# Side-chain swaps in an antibody Fv against a universal stress protein

The target was a universal stress protein from Gammaproteobacteria: MSYQHILVAVDLSDASHKLIEKAIAQAKPTNSQLSIVFVDEEHIVKDSQEEKRFTQKLQSLAESCDYPITETLIVMGDLHMKVAGLVENKEFDLVVFGHHHNLISRMFSSAPKLVNNVNADLLVVYLDD

The starting Fv, with its heavy (H:) and light (L:) chains each numbered sequentially, was: VH: QVQLQESGPGLVKPSETLSLTCTVSGFSDDWALNHWVRQAPGKGLEWLGVIKDDGETYYNTPFTSRLTISVDTSKNQFSLKLSSVTAADTAVYYCARQAWYYGIHWGQGTLVTVSS VL: EIVLTQSPDFQSVTPKEKVTITCRASQSVGLLLHWYQQKPDQSPKLLIKHANKLQSGIPSRFSGSGSGTDFTLTINSLEAEDAATYYCQQRFSDIRTFGQGTKLEIK

A model of the two together, with the target as the first chain:
């Protein structure tokens, strides 16, 4: 029915604003909590200086959103286990991500442990550009 | 860093069209919300409308028939046109840009007087 | 349209006193309410975002609270420089609206 805590997965590309706008539209009617995670599927963060830069960029994005952001999160490395654990441990009940997040899609479709332990709906946003 | 500057005529005759441009300089995001706000002398702030950098617009209800907001991202500009003005449209006009990564920035405001 | 009604319209206050300004929305706006300060001949300045998030560079004597339809801006220990007009703004609707403003003057 209504969601209590929504997670939107972004790659901080130009298309990220579309994902966040969709997540905000889901959150507004019920005052849901909204959190943002950067998922480095392309392994573009190669060292600690780049990690700090992306952390700052994500925090700036959260500060500028037209909706309160409960938490900003970063996932690098063991993406499958970290994303699944994140969703379970922080009790997100909706995950919003773009169709280009192939790793996230495969994790939810092929991870029996995640399916058994995580009660979250998925919203896949088609990004046309 | 990010700076906004309103420009346009300071005097407009009744029944004509008020036209203003806001020029954005400094480093800014590719995506933003571009607002126009006005303030009549001695009065409060009145939100006029917004245009997103992709061209989507929302106008305050009293202005839907007279107001056009446009954006030209290649020039880092967005504009206001208010048709059929009267003395009631005399105000300081502010532009404001709510940037995706750089927060909200306001212009200094420009007074537009509607008078014969 | 979401109407925001501020109270009071005007208040004359003594330095170092606590000041409370209220904003009531005609329908729930969740936490999507901002507070602005405007001094004469200046652009509005964002003080508080999303009801209670104090902006960088704003003195800690400013605070905000509330959700839904009832919101409060508080100035603990008023300073002379706080003489200004204060506006609430809702951002729940794509059509933003401002409250009518609250003018604070120093006695």
């Amino acid at each position: 029915m209504s969601y209590q805590h929504i997670l939107v997965a972004v790659d901080l590309s130009d298309a990220s604003h579309k994902l966040i706008e969709k997540a905000i539209a889901q959150a507004k009617p019920t005052n849901s909590q909204l959190s943002i995670v950067f998922v480095d599927e392309e392994h573009i963060v190669k060292d600690s200086q780049e990690e700090k830069r992306f952390t700052q960029k994500l925090q700036s994005l959260a500060e500028s959103c037209d909706y309160p952001i409960t938490e900003t999160l970063i996932v690098m490395g063991d993406l499958h286990m970290k994303v699944a654990g994140l969703v379970e441990n922080k009790e997100f009940d909706l995950v919003v991500f773009g169709h280009h997040h192939n790793l996230i899609s495969r994790m939810f479709s092929s991870a029996p442990k995640l399916v058994n332990n995580v009660n979250a709906d998925l919203l896949v946003v088609y990004l046309d550009d | 860093q990010v700076q906004l500057q309103e420009s346009g005529p300071g005097l407009v005759k009744p029944s004509e069209t008020l036209s203003l441009t806001c020029t954005v300089s400094g480093f800014s995001d590719d995506w933003a919300l571009n607002h126009w706000v006005r303030q009549a002398p001695g009065k409060g702030l009145e939100w006029l409308g917004v245009i997103k950098d992709d061209g989507e617009t929302y106008y305050n209800t009293p202005f839907t028939s007279r107001l056009t907001i446009s954006v030209d991202t290649s020039k880092n500009q967005f504009s206001l046109k208010l048709s059929s003005v009267t003395a009631a449209d005399t105000a300081v006009y502010y532009c404001a840009r709510q940037a995706w990564y750089y927060g909200i920035h306001w212009g200094q405001g420009t007074l537009v007087t509607v008078s014969s | 349209e979401i109407v925001l009604t501020q109270s009071p319209d005007f208040q004359s206050v003594t330095p170092k006193e606590k000041v409370t300004i209220t904003c009531r929305a005609s329908q729930s706006v969740g936490l999507l309410l901002h507070w602005y300060q405007q001094k004469p001949d200046q652009s509005p300045k964002l003080l508080i975002k999303h009801a209670n998030k104090l902006q960088s560079g704003i003195p800690s004597r400013f605070s905000g609270s509330g959700s839904g339809t009832d919101f409060t801006l508080t100035i603990n220990s008023l300073e002379a420089e706080d003489a200004a007009t204060y506006y609430c703004q809702q951002r729940f609707s794509d059509i933003r609206t401002f409250g009518q403003g609250t003018k604070l003057e120093i006695k």

All structures and outcomes here were computed predictions, and binding was never measured.

## CDR-H1 and the light-chain loops

Step 1 swapped H:Trp31 to Leu in CDR-H1 and was predicted to destabilize the complex relative to the starting design, which remained the reference (the best design so far). The tryptophan had rested against His17 on a target helix. The variant could not be placed reliably, but leucine may have been too small to replace that broad ring.

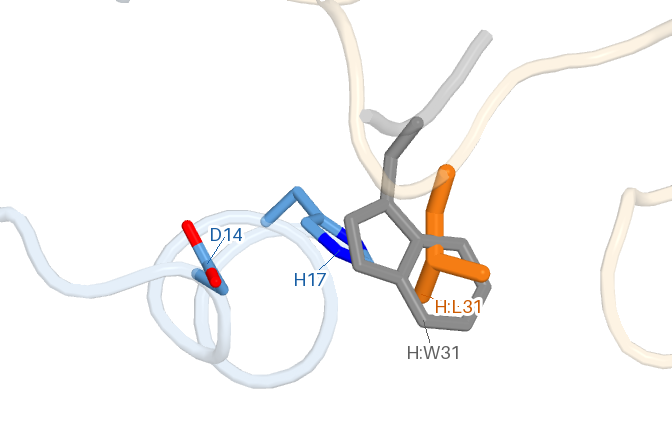
H:Trp31 to Leu near target Asp14 and His17, with the old side chain gray, the new one orange and the target blue. The close-ups each come from a single predicted structure, whose polar contacts are dashed; the text counts only contacts that most of the models share.

Step 2, L:His50 to Tyr in CDR-L2, gave a predicted loss and was dropped. The histidine had hydrogen-bonded to the backbone of target Cys65 and lain against Tyr67 and Pro68 in the same loop. No trustworthy arrangement emerged for the variant, leaving the effect of the larger ring on those contacts unknown.

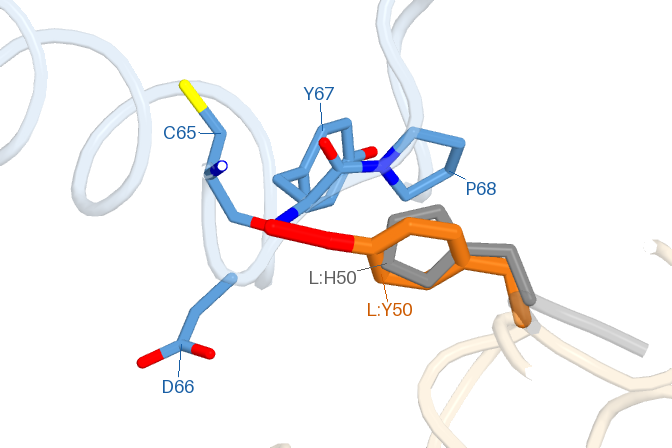
L:His50 to Tyr beside target Cys65, Asp66, Tyr67 and Pro68.

In step 3, L:Arg91 to Lys in CDR-L3 was computed to be unfavorable, so arginine stayed. It had formed a salt bridge with target Asp66. The variant's geometry was uncertain, but since lysine kept the charge, its shorter reach or different hydrogen bonding may have mattered.

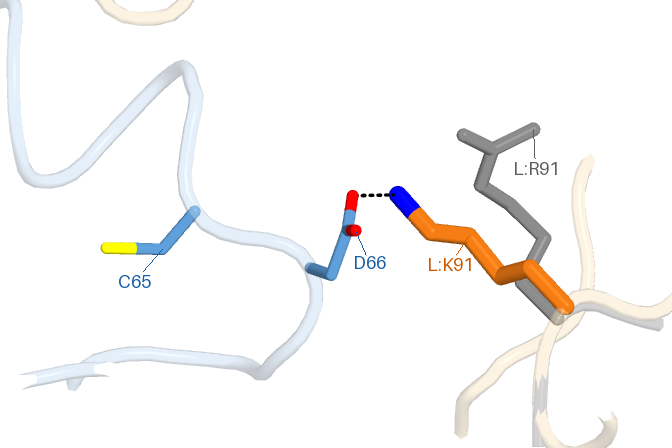
L:Arg91 to Lys near target Cys65 and Asp66.

Step 4 changed H:Leu33 to Lys in CDR-H1, was expected to enhance affinity, and became the reference. Leucine had only grazed target Asp66, whereas lysine formed salt bridges with both Glu21 and Asp66. A flexible, positively charged side chain apparently suited the space between two carboxylates better than a hydrophobic one.

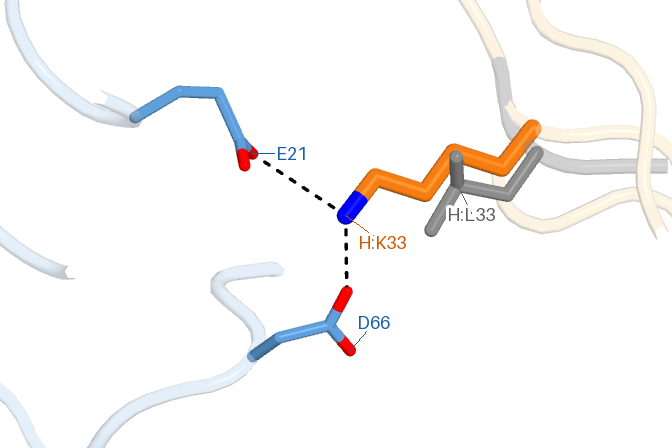
H:Leu33 to Lys with target Glu21 and Asp66.

## CDR-H3 and the target's acidic patch

With step 5, H:Tyr101 to Gly in CDR-H3, the Fv was predicted to bind more tightly, and the swap was carried forward. Tyrosine had leaned on target Lys57 and Leu61, while glycine merely brushed Ser60 and Ser64. The neighboring H:Trp100 also lost its backbone hydrogen bond to target Ser64. These contacts did not explain the gain, though glycine may have eased strain beside the bulky tryptophan.

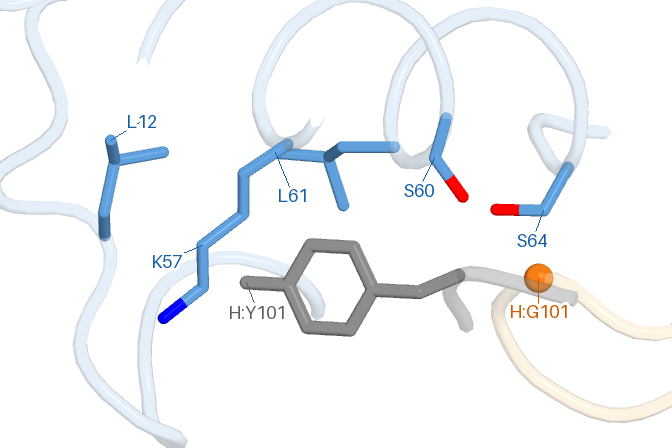
H:Tyr101 to Gly near target Lys57, Ser60, Leu61 and Ser64.

Step 6 combined H:Lys33 to Phe, L:Lys53 to Arg in CDR-L2 and L:Phe92 to Leu in CDR-L3, for a large predicted loss that left the reference unchanged. H:Phe33 gave up both salt bridges, although H:Lys52 gained one with target Glu21. L:Arg53 preserved a bridge to target Glu63, and L:Leu92 kept its backbone hydrogen bond to target Lys28 but lost the packing there. Removing the charge at H:33 was a plausible cause, but it was not tested alone.

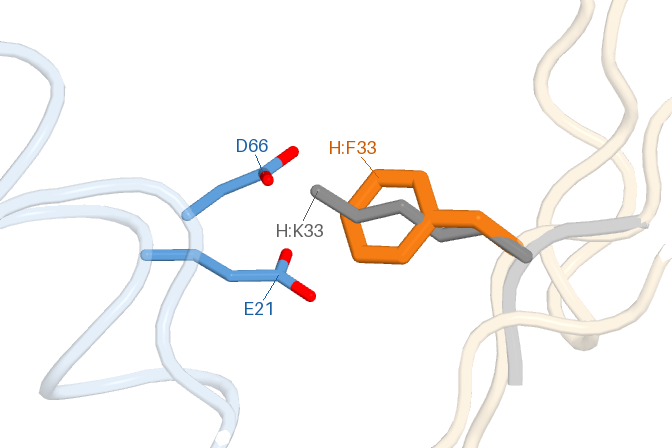
H:Lys33 to Phe with target Glu21 and Asp66.

## Around CDR-L1 and CDR-H1

Step 7, L:Leu31 to Val in CDR-L1, was computed to be about neutral and was not kept. Both side chains lay against target Pro68, suggesting that the smaller one sufficed. A salt bridge appeared between framework residue L:Lys49 and target Glu63 without any net benefit.

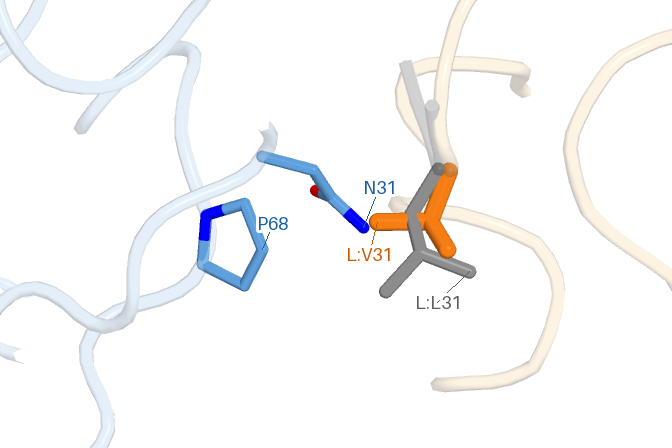
L:Leu31 to Val near target Asn31 and Pro68.

Step 8 made three swaps, H:Trp31 to Tyr, L:Leu32 to Trp and L:Lys53 to Ile, which were predicted to destabilize the complex greatly and were discarded. In the reference, H:Trp31 had engaged target His17 and Glu21, L:Leu32 had nestled against target Lys28 and Tyr67, and L:Lys53 had paired with target Glu63. Crowding or the missing charge could have contributed, but no dependable structure was available to tell.

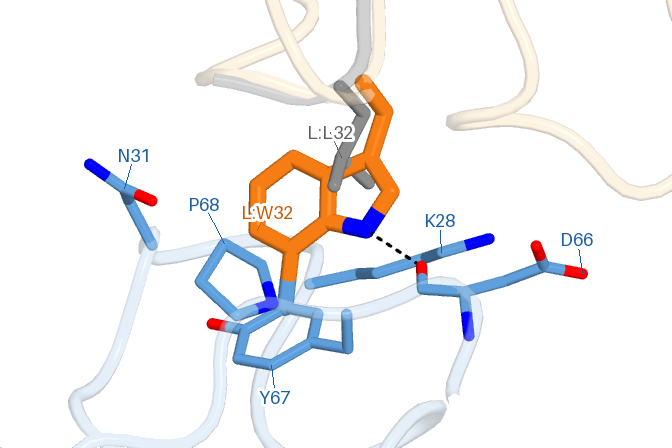
L:Leu32 to Trp among target Lys28, Asn31, Asp66, Tyr67 and Pro68.

Step 9, L:Leu32 to Asp in CDR-L1, was expected to reduce affinity sharply, and leucine was retained. How this variant sat on the target was unresolved. Aspartate probably could not reproduce leucine's nonpolar packing against target Lys28 and Tyr67, and it may have been repelled by target Asp66.

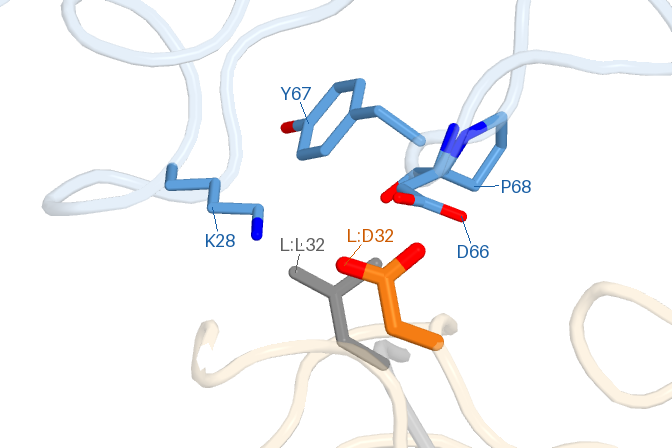
L:Leu32 to Asp near target Lys28, Asp66, Tyr67 and Pro68.

In step 10, H:Asp29 to Lys in CDR-H1 brought a predicted gain and set a new reference. Neither residue touched the target consistently, so contacts offered no explanation. Reversing the charge may have improved longer-range attraction to the acidic residues of the site.

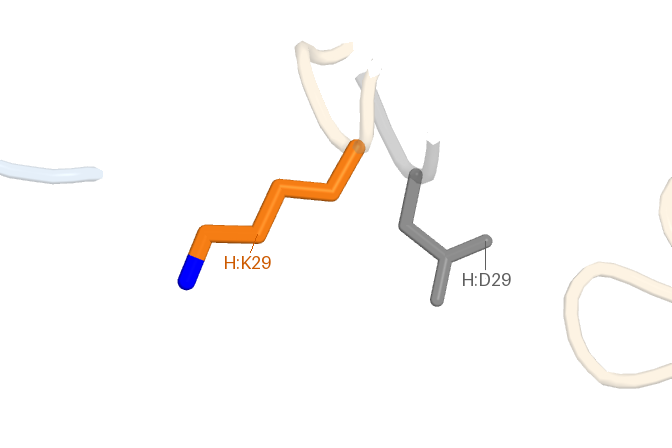
H:Asp29 to Lys, with no target residue close enough to be drawn.

## The target's Asp66 loop and nearby helices

Step 11 repeated L:His50 to Tyr on this reference, and the variant was again predicted to bind more weakly and set aside. Like histidine, tyrosine lay against target Tyr67 and Pro68. It added packing on Asp66 and hydrogen bonds to the backbone of Cys65 and Tyr67, but L:Leu31 lost its contact with target Pro68. The larger ring may have made its contacts at a neighbor's expense.

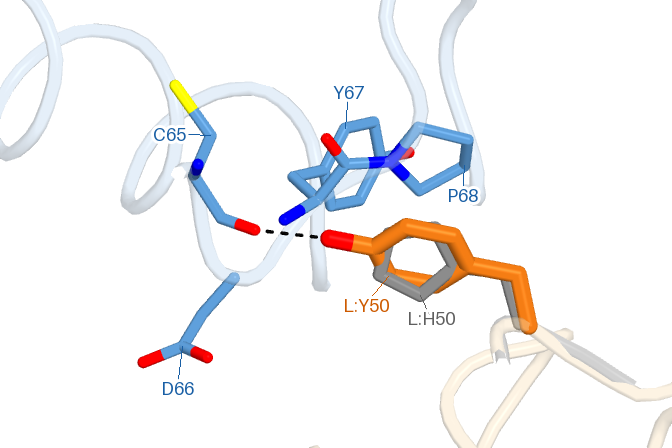
L:His50 to Tyr with target Cys65, Asp66, Tyr67 and Pro68.

Step 12 joined H:Trp31 to Tyr, H:Lys33 to Tyr and H:Thr57 to Ser, with essentially no predicted change, so the reference stood. H:Tyr31 still lay against target His17 but lacked tryptophan's hydrogen bond to it and its contact with Glu21. H:Tyr33 replaced the salt bridges with a hydrogen bond and packing at target Glu21, while H:57 in CDR-H2 made no lasting contact either way. Target Glu21 also gained a salt bridge from H:Lys52 and packing from H:Trp100, so gains and losses may have balanced.

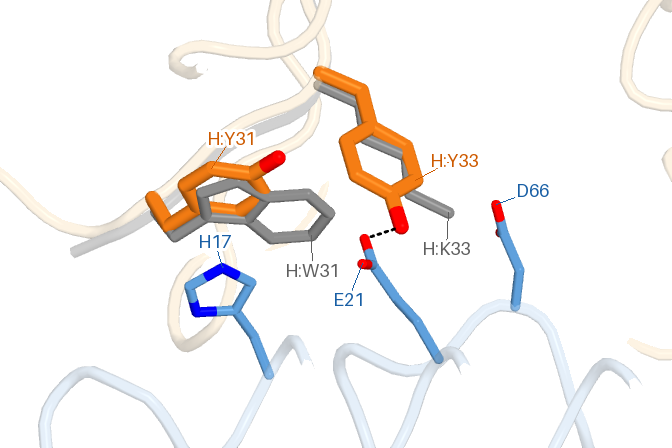
H:Trp31 to Tyr and H:Lys33 to Tyr near target His17, Glu21 and Asp66.

Step 13, comprising L:Leu32 to Thr, L:Lys49 to Glu and L:Arg91 to Gln, was computed to be strongly unfavorable and was rejected. L:Thr32 held on to target Tyr67 but not Lys28 or Pro68. L:Glu49 lost the hydrogen bond to the backbone of target Glu63, and L:Gln91 traded the Asp66 salt bridge for a backbone hydrogen bond to target Lys28. Reduced packing and a more negative surface facing acidic residues could both have contributed.

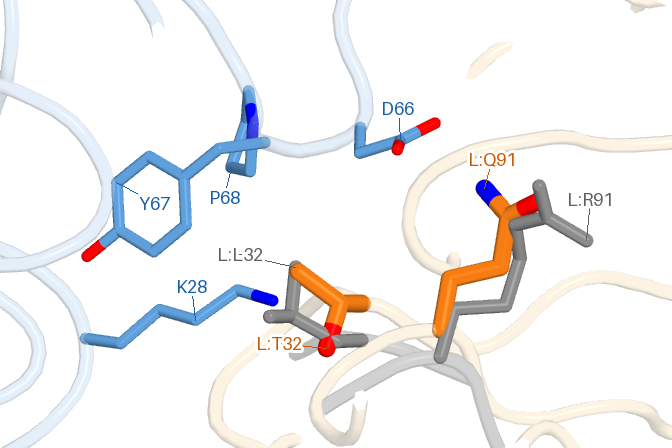
L:Leu32 to Thr and L:Arg91 to Gln near target Lys28, Asp66, Tyr67 and Pro68.

In step 14, H:Tyr102 to Lys, L:Leu31 to Ile and L:Phe92 to Trp together produced a predicted loss, and none was kept. The first two changed little locally, still skimming target Ser64 and resting on Pro68, respectively. L:Trp92 kept its hold on target Lys28 and reached Asn31 and Tyr67. However, L:His50 lost its packing on target Tyr67 and Pro68, and L:Leu32 exchanged target Lys28 for Asp66, suggesting a disturbed light-chain fit.

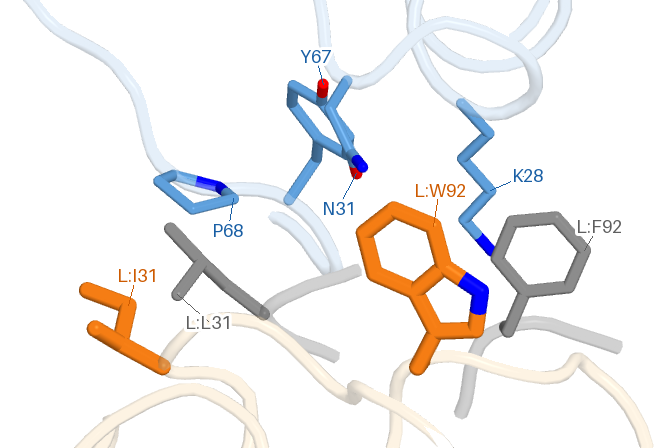
L:Phe92 to Trp and L:Leu31 to Ile near target Lys28, Asn31, Tyr67 and Pro68.

## CDR-H3 and CDR-L3

Step 15, H:Gln98 to Asp in CDR-H3, was expected to leave affinity about the same and was not adopted. A hydrogen bond to target Asp66 gave way to two negative charges in close proximity. The contacts did not explain this tolerance, although the binder's basic residues around Asp66 may have offset the repulsion.

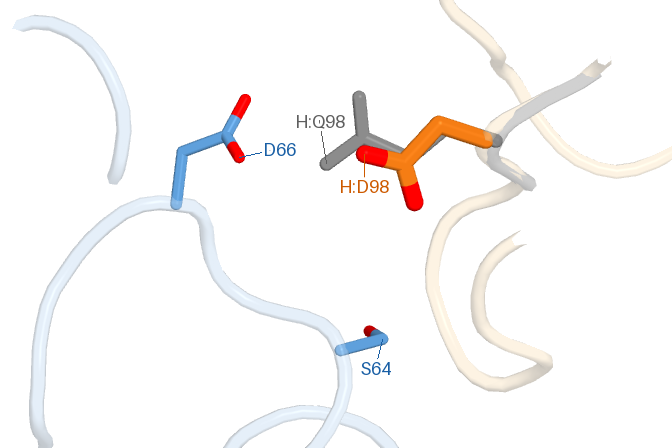
H:Gln98 to Asp beside target Ser64 and Asp66.

Step 16 combined H:Trp100 to Leu, H:Gly101 to Tyr and L:Arg91 to Thr, was predicted to stabilize the complex, and became the reference. H:Leu100 kept contact with target His17 and Leu61, releasing Ser16 and Ile20 and reaching Asp14. The restored H:Tyr101 lay against target Lys57 and Leu61 again, and now also against Leu12 and Ser13, hydrogen-bonding to their backbone. L:Thr91 lost the bridge to target Asp66 and scarcely met Lys28.

Elsewhere, H:Trp31 gained a backbone hydrogen bond to target Asp14 and H:Lys52 bridged to target Glu21, though H:Asp30 came near the like-charged Asp14. A smaller residue at H:100 may have let tyrosine settle better, which would fit step 5, but no single swap could be credited.

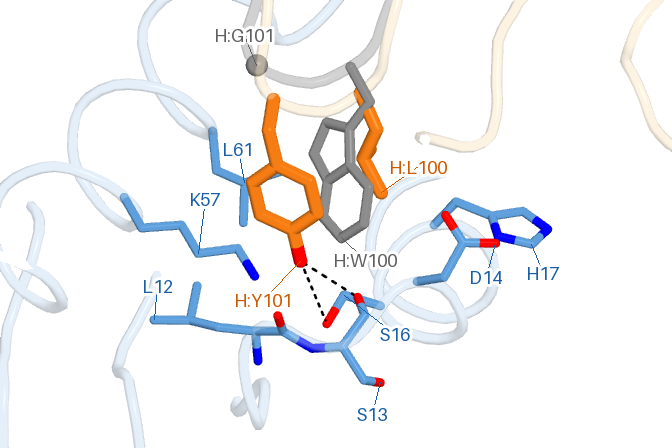
H:Trp100 to Leu and H:Gly101 to Tyr near target Leu12, Ser13, Asp14, His17, Lys57 and Leu61.

## The whole interface

The design from step 16 was the best overall, with a large predicted gain over the start. It carried H:Asp29 to Lys, H:Leu33 to Lys, H:Trp100 to Leu and L:Arg91 to Thr.

Its sequence was: VH: QVQLQESGPGLVKPSETLSLTCTVSGFSKDWAKNHWVRQAPGKGLEWLGVIKDDGETYYNTPFTSRLTISVDTSKNQFSLKLSSVTAADTAVYYCARQALYYGIHWGQGTLVTVSS VL: EIVLTQSPDFQSVTPKEKVTITCRASQSVGLLLHWYQQKPDQSPKLLIKHANKLQSGIPSRFSGSGSGTDFTLTINSLEAEDAATYYCQQTFSDIRTFGQGTKLEIK

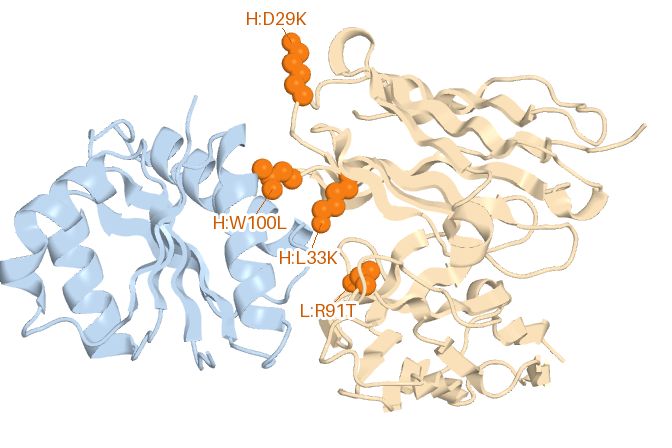
The final complex, with the target pale blue, the binder pale orange and side chains that differ from the start as orange spheres.

The predictions favored positive charge facing target Glu21 and Asp66, supplied by H:Lys33 with support from H:Lys52 and L:Arg96. They also preferred lysine to aspartate at H:29, outside direct contact. Target His17 was best served by a large aromatic residue at H:31. In CDR-H3, neighbors were best judged together: glycine was preferred at H:101 beside H:Trp100, yet the best design paired H:Tyr101 with H:Leu100.

Against target Lys28, Tyr67 and Pro68, the predictions favored keeping L:Leu32, L:His50 and L:Phe92, with a modest hydrophobic residue at L:31. They disfavored leucine at H:31, aspartate at L:32, tyrosine at L:50, and the combinations that put tryptophan or more negative charge on this light-chain surface. Lysine was a poor substitute for L:Arg91, although that salt bridge was dispensable when CDR-H3 changed too. Extra contacts were not rewarded where the light chain's existing packing on the target loop was lost in exchange.